Binder mutations against an SH3 domain-containing protein from Umezawaea

The surface covered by the binder took in the target's N-terminal strand, a short helical stretch, and the strands and loops around a cluster of aromatic residues. The target was an SH3 domain-containing protein from Umezawaea, and the binder an 82-residue minibinder. All structures and binding effects described here were computed, not measured.

Target sequence: MRIAKTAIAVGLATGVLLGGAAQAQAQDEVAAKSWFYRVTTWHDATVRSCPATACAVDQEFPLMAAGKTNTASCWLHGETVTDLGYTNDVWVKLERGDNVAKYVSAVYLVGDEYGNIPADSVCAP

Starting binder: EEITEALMFKDDDEPYIYAVFKYGDKYYAFAFRGKDMRRFSEEDSREMYEELLKKNKEIEYEELTPEEEAAAEAAAEALAAQ

In silico complex, binder last:
């Protein structure tokens, strides 16, 4: 992991005049209304192409090892998983920025039944 | 108008560059890949910030790549626009 610090200046919204330069203005407003979340595994979780254990394992990121944290965008109902004394039918969509759909069962995620993703952050059909 | 320090990080196996900072009494975090920018909830931003400081006793300035510099600037502009 690479970590660096930098100084940033947060000013008044006069950046509309300067911030109109090239950087993601429309994306910025869409992004502000579409939250990302961080989810953490307490146990190894296989990363699947759809929200079921029969779905193909992801080629880029096949396993989210226990104690790993990854960005997620939403949750949905899928196959019920019962493992290690827990049962959950919630799956979480991981975001890896490659536009390839990736899901893990929330049964392996730290937190509540949604892996601490808010209940209203349901994946679009 | 106000200067704060952002923590820029990239996990070796993650495609996003993250910018995380405290501004006022709140925490902010953004994920970038090229022009794609997404932000985190304040609660997740606080957890990210605190974990970075907890695990890294001393974080130093490093020369930022052009992509990292653009990400830091975009994060600041997004915050100023809200």

Each variant was compared with the parent sequence, meaning the best design up to that point. Mutations always refer to the binder.

The first variant, T4Y/R38F/F40D/L52M, changed the first strand, fourth strand and first helix. The starting design had no reliable placement on the target, so the old residues had no assignable contacts. Of the two, the parent sequence was predicted to be the better binder. The variant also lacked a dependable pose, leaving the loss unexplained.

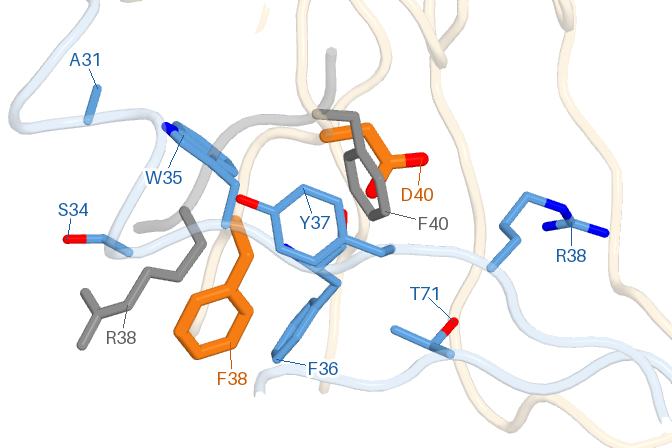
F40D and R38F near target S34, W35, F36, Y37 and R38, with old side chains gray, new ones orange and target residues blue. Dashes in these pictures mark polar contacts in a single prediction; the discussion ignores those that don't recur across predictions.

R38F was then tried alone, again replacing an arginine with no defined partner. With it in place, predicted binding was about the same, and the parent was kept. The phenylalanine did settle against target K33, S34 and F36, suggesting that a ring suited this patch without being enough to improve the design.

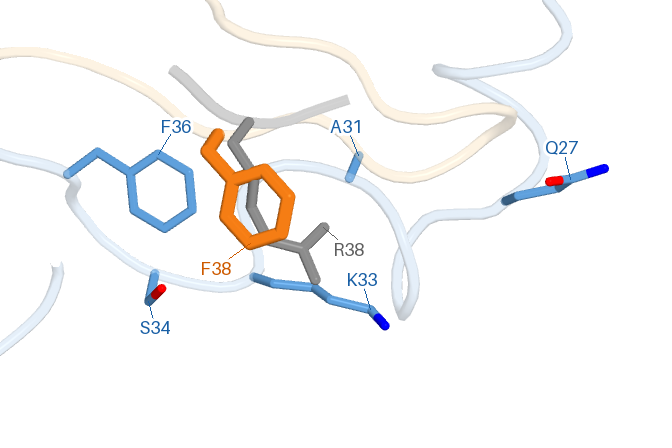
R38F beside target K33, S34 and F36.

L64D/A70N/A76S put polar side chains into the last helix and the loop before it, where no contacts could yet be assigned. Following these mutations, predicted binding was reduced. No credible pose emerged to show why, although asparagine and serine generally support a helix less well than alanine.

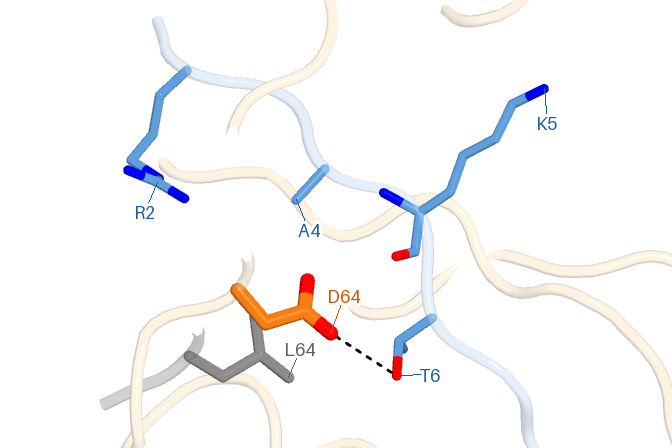
L64D near target R2, A4, K5 and T6.

K10Q/M37I/R38Y/D44N altered the first strand, fourth strand and first helix of the still unplaced starting design. The models favored the variant, which became the parent sequence. Binder Q10 formed a backbone hydrogen bond with target R2, while I37 lay against target V30 and A32 and paired its backbone with target K33. Binder Y38 rested on target S34 and F36, and N44 touched target Y37 and R38, hydrogen bonding to the latter's backbone. Isoleucine and tyrosine both suit strands and may have helped present this edge, but no single mutation could be credited.

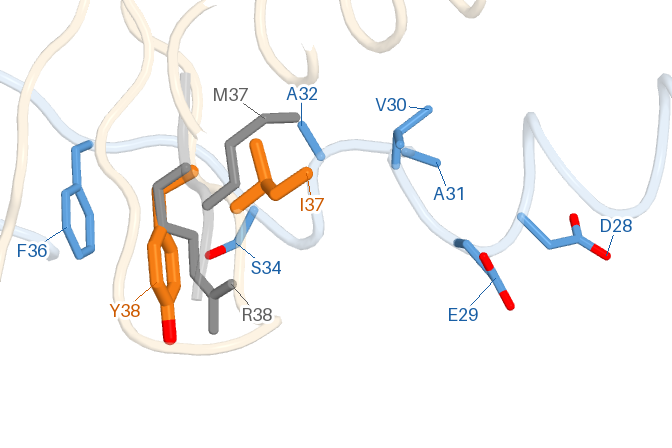
M37I and R38Y beside target V30, A32, S34 and F36.

In F21I/D36Y/A72L, binder F21 had rested on target I8, D36 had formed a salt bridge with target K33, and A72 had grazed target T6 and I8. This combination plausibly bound worse in the models. Both I21 and L72 packed against target I8, but Y36 found no stable partner, and binder I37, L52 and Y61 lost packing. Giving up the charge pair may have cost more than the larger residue at 72 returned.

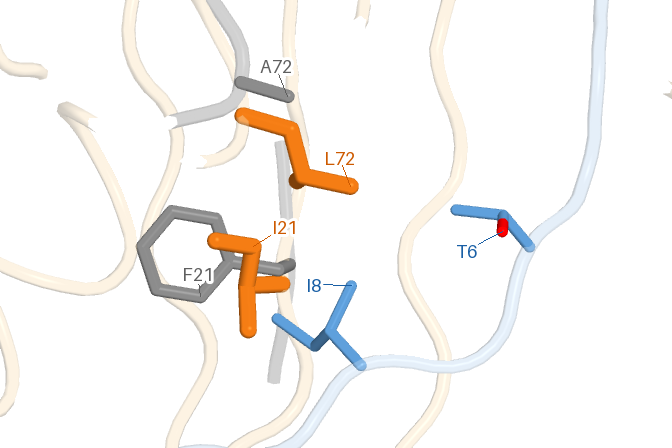
A72L and F21I near target T6 and I8.

D36N/I37M/Y38R/Y61F changed that same aspartate, reverted the residues lying on target V30, A32, S34 and F36, and altered a tyrosine covering target I3, A4 and K5. Computed binding fell. F61 kept the tyrosine's contacts, but N36 lost target K33, M37 moved to target Q27 without the backbone bond, and binder R38 retained only target F36. Binder Y16 and R33 also lost hydrogen bonds to target E95 and N99. Despite new contacts from binder D13 and E14, a loosened fourth strand seemed the likeliest cause.

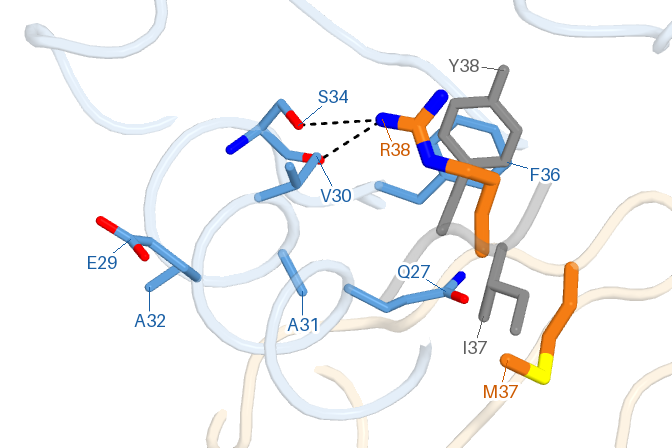
I37M and Y38R near target Q27, V30, A32, S34 and F36.

M8L/S41P/N56L came next. Binder M8 had packed and paired its backbone with target A4, loop residue S41 had brushed target W35 and F36, and helical N56 had made no lasting contact. The variant was by far the better predicted binder and became the parent sequence. L8 preserved the methionine's contacts, P41 sat against target W35 and Y37, and L56 reached target I3, which binder Y61 let go. Proline packs well against aromatic rings, as leucine does against isoleucine, so added nonpolar contact probably helped, though the contributions were not separated.

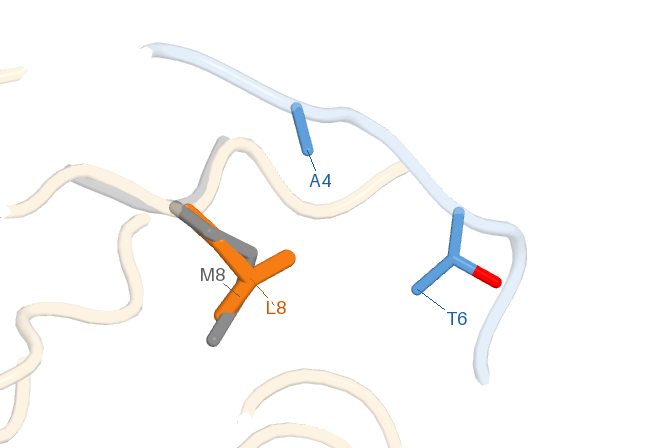
M8L beside target A4 and T6.

In A6V/L64F/E73I, binder A6 had paired its backbone with target T6 and touched target I8, L64 had leaned on target T6, and E73 had no regular partner. With these changes, the binder was expected to bind worse. V6 kept the backbone bond but lost target I8, F64 moved onto target R2, I3 and A4, and I73 covered target T6 and I8. Binder E2 lost its backbone bond to target V10, suggesting that the added bulk disturbed the end of the strand pairing.

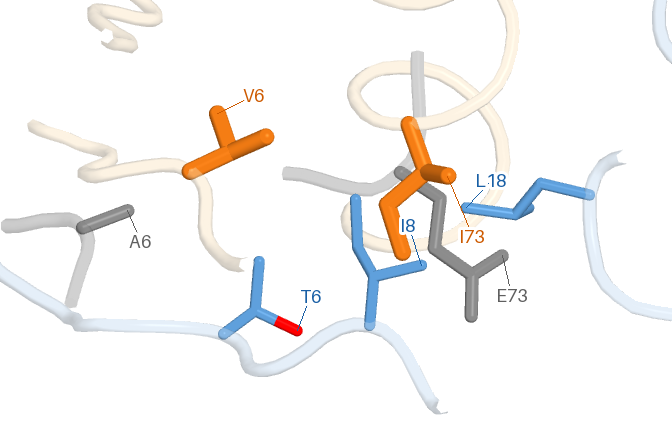
A6V and E73I near target T6, I8 and L18.

K35G removed a loop lysine that had only skimmed target E29. Following the mutation, modelled binding was weaker. The glycine made no persistent contact, binder Y61 lost target A4, and binder D13 gained a salt bridge to target R96. These changes did not clearly explain the result, though glycine may have made the loop before the fourth strand too flexible.

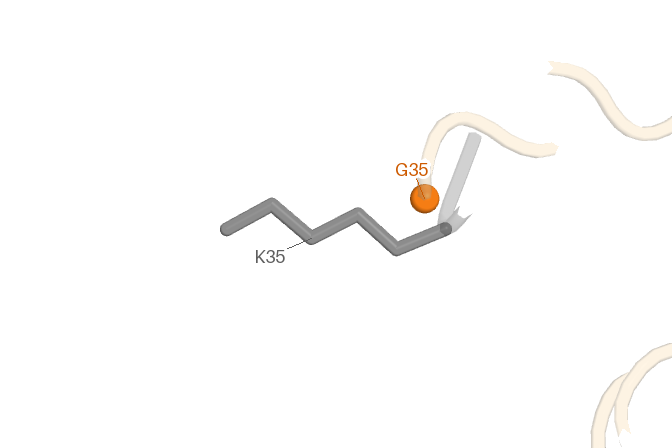
K35G, with no target residue close enough to be drawn.

Y18M replaced a second-strand tyrosine that hydrogen bonded to target T71. Between parent and variant, the prediction went to the parent. Methionine, which cannot replace the hydroxyl's bond, only grazed target R38 and T71, and binder E62 lost its backbone bond to target I3. As a lone mutation, it showed the predicted value of this tyrosine, probably through both its hydroxyl and its rigid ring.

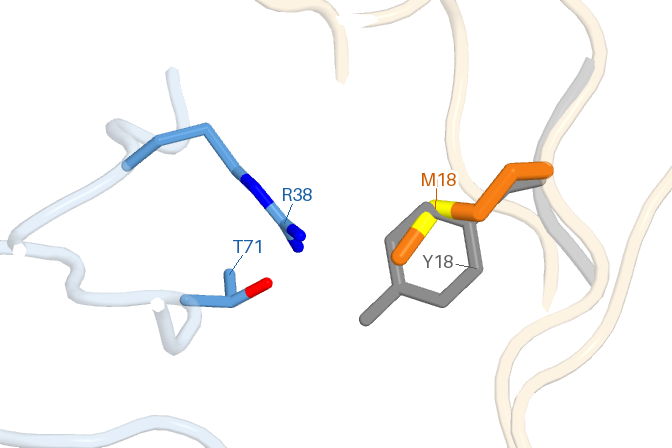
Y18M beside target R38 and T71.

In D11E/I59H/P66A, binder D11 had lightly touched target M1, I59 had packed against target I3, and P66, in the last helix, had no steady partner. The resulting binder was modelled as weaker. E11 packed on target M1, but neither H59 nor A66 held a contact. Binder Y61 lost target A4 and K5, and binder E5 lost its salt bridge to target K5. The more polar histidine may have unsettled the packing around target I3.

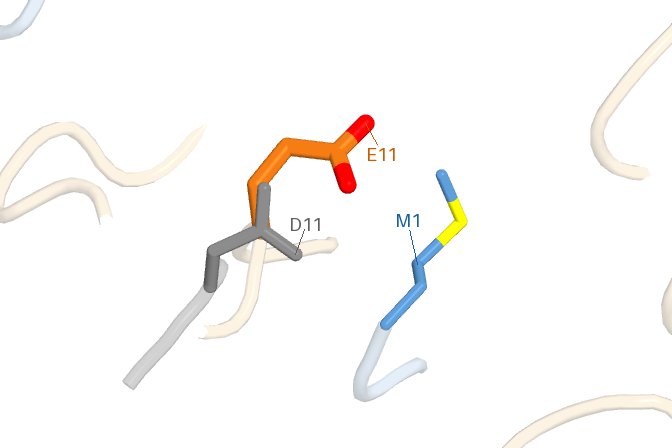
D11E beside target M1.

E69A changed a glutamate in the last helix that had no sustained contact with the target. Predicted binding was enhanced, and the variant became the parent sequence. The alanine made no contact either, while binder Y61 regained target I3 and N44 lost target Y37. The contacts offered little explanation; a steadier helix or less repulsion among the binder's many glutamates was possible.

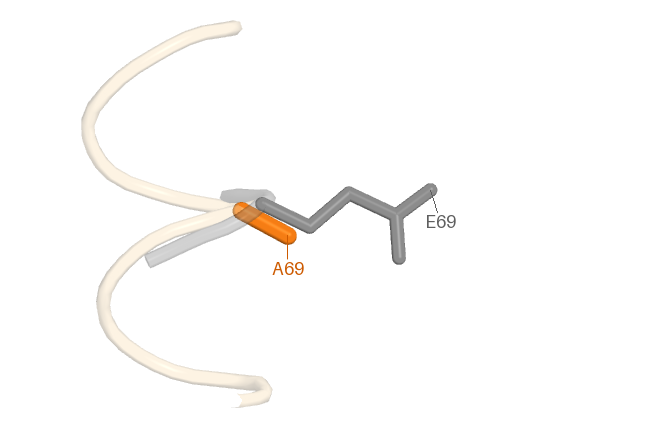
E69A, with no target residue within drawing distance.

A6V/R33D/L64F revisited the residues lying on target T6 and I8 and reversed the charge of binder R33, which had hydrogen bonded to target N99 and the backbone of G97. The parent was predicted to be much the better binder. D33 made no stable contact. V6 touched target T6 and I8, and F64 again moved to target R2, I3 and A4, while binder E2 again lost its bond to target V10. A short, acidic aspartate could not replace arginine's long reach and hydrogen bond donors, which probably compounded the disturbance at the first strand.

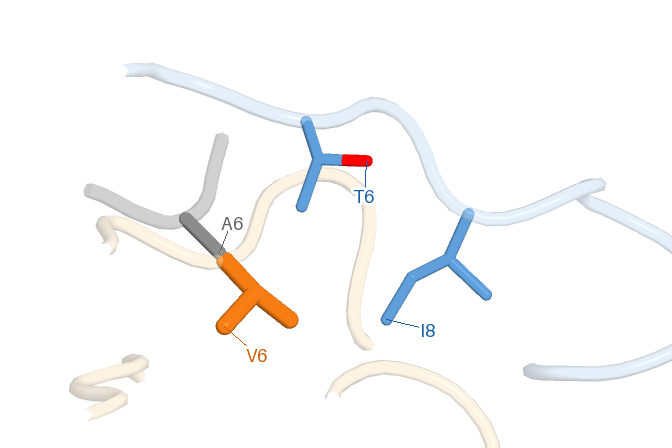
A6V beside target T6 and I8 in A6V/R33D/L64F.

A6P changed only the alanine that paired with target T6 and touched I8. With proline there, expected binding was far worse. The pose shifted, P6 lay against target A9, and backbone bonds to target T6, I8 and V10 disappeared. Proline lacks an amide hydrogen and fits poorly within a sheet, so it most likely broke the strand pairing.

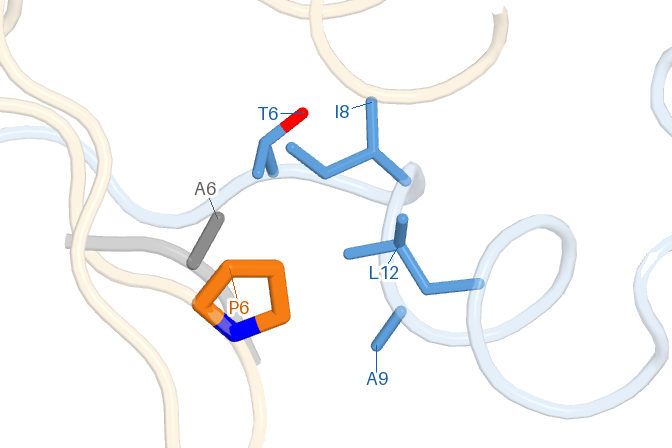
A6P near target T6, I8, A9 and L12.

A6V/Y23K/L64F combined the earlier substitutions near target T6 with a change to binder Y23, which had covered target V10. Computed binding dropped sharply. The pose moved, K23 found no lasting partner, and F64 once more lay on target R2, I3 and A4. V6 still paired with target T6, but backbone bonds to target I8 and V10 were lost. Lysine was probably a poor cover for valine, although the mutations could not be judged separately.

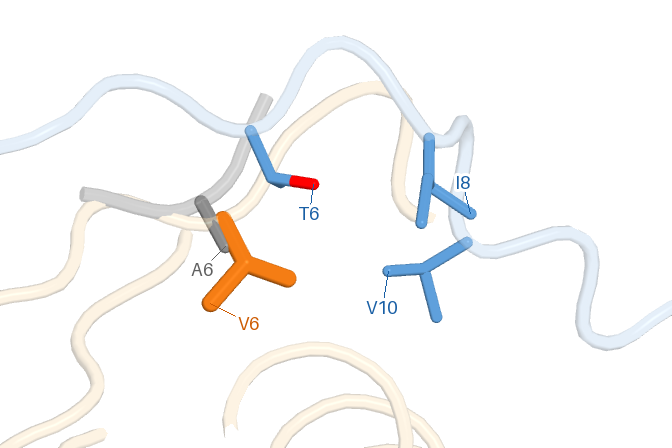
A6V near target T6, I8 and V10 in A6V/Y23K/L64F.

In Y38M/E68D/A78S, binder Y38 had rested on target K33, S34 and F36, E68 had formed a salt bridge with target R2, and A78 had touched target V30. The predictions strongly preferred the parent. The variant had no reliable pose, so no new contacts could be read. Losing the ring, shortening the acid and making the alanine polar could each have contributed.

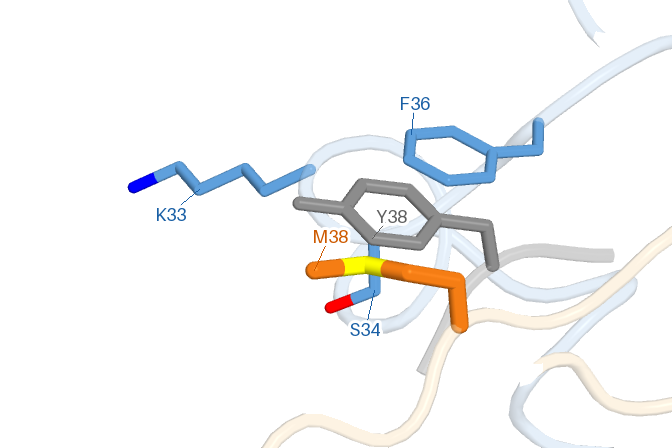
Y38M near target K33, S34 and F36.

The best design overall was the E69A variant, carrying M8L/K10Q/M37I/R38Y/S41P/D44N/N56L/E69A. It had a confidently modelled interface and was predicted to bind far better than the start.

Final binder: EEITEALLFQDDDEPYIYAVFKYGDKYYAFAFRGKDIYRFPEENSREMYEELLKKLKEIEYEELTPEEAAAAEAAAEALAAQ

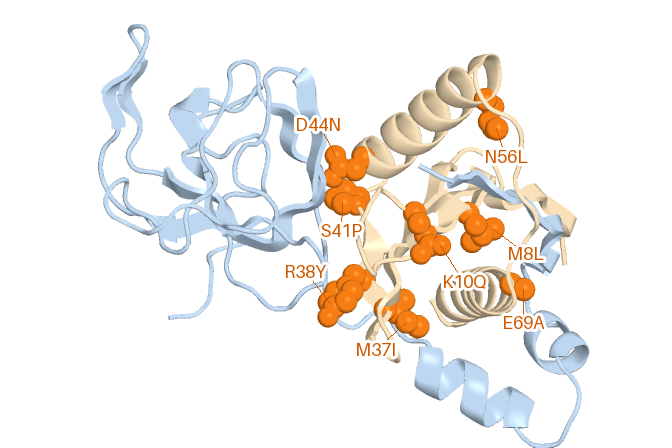
The final complex, with the target pale blue, the binder pale orange and side chains that differ from the start as orange spheres.

The predictions favored a binder that paired backbones with two stretches of the target. Binder positions 2, 4, 6, 8 and 10 ran along target V10, I8, T6, A4 and R2, while positions 37 and 39 bonded to target K33, S34 and F36. Around the first stretch, they favored a small alanine at 6 and nonpolar cover, with binder F21 on target I8, Y23 on target V10, and L52, L56, I59 and Y61 on target I3. Along the second, they favored isoleucine at 37, an aromatic ring at 38, and proline at 41 against target W35 and Y37.

The preferred polar partners were binder Y18 for target T71, R33 for target G97 and N99, and acidic D36 and E68 for target K33 and R2. Alanine was favored over glutamate at 69, despite making no contact. The clearest changes to avoid, each tested alone, were proline at 6, methionine at 18 and glycine at 35. The predictions also disfavored every variant containing A6V/L64F or removing the acid at 36, though these, like most of the side-chain preferences, rested on grouped mutations or modelled contacts.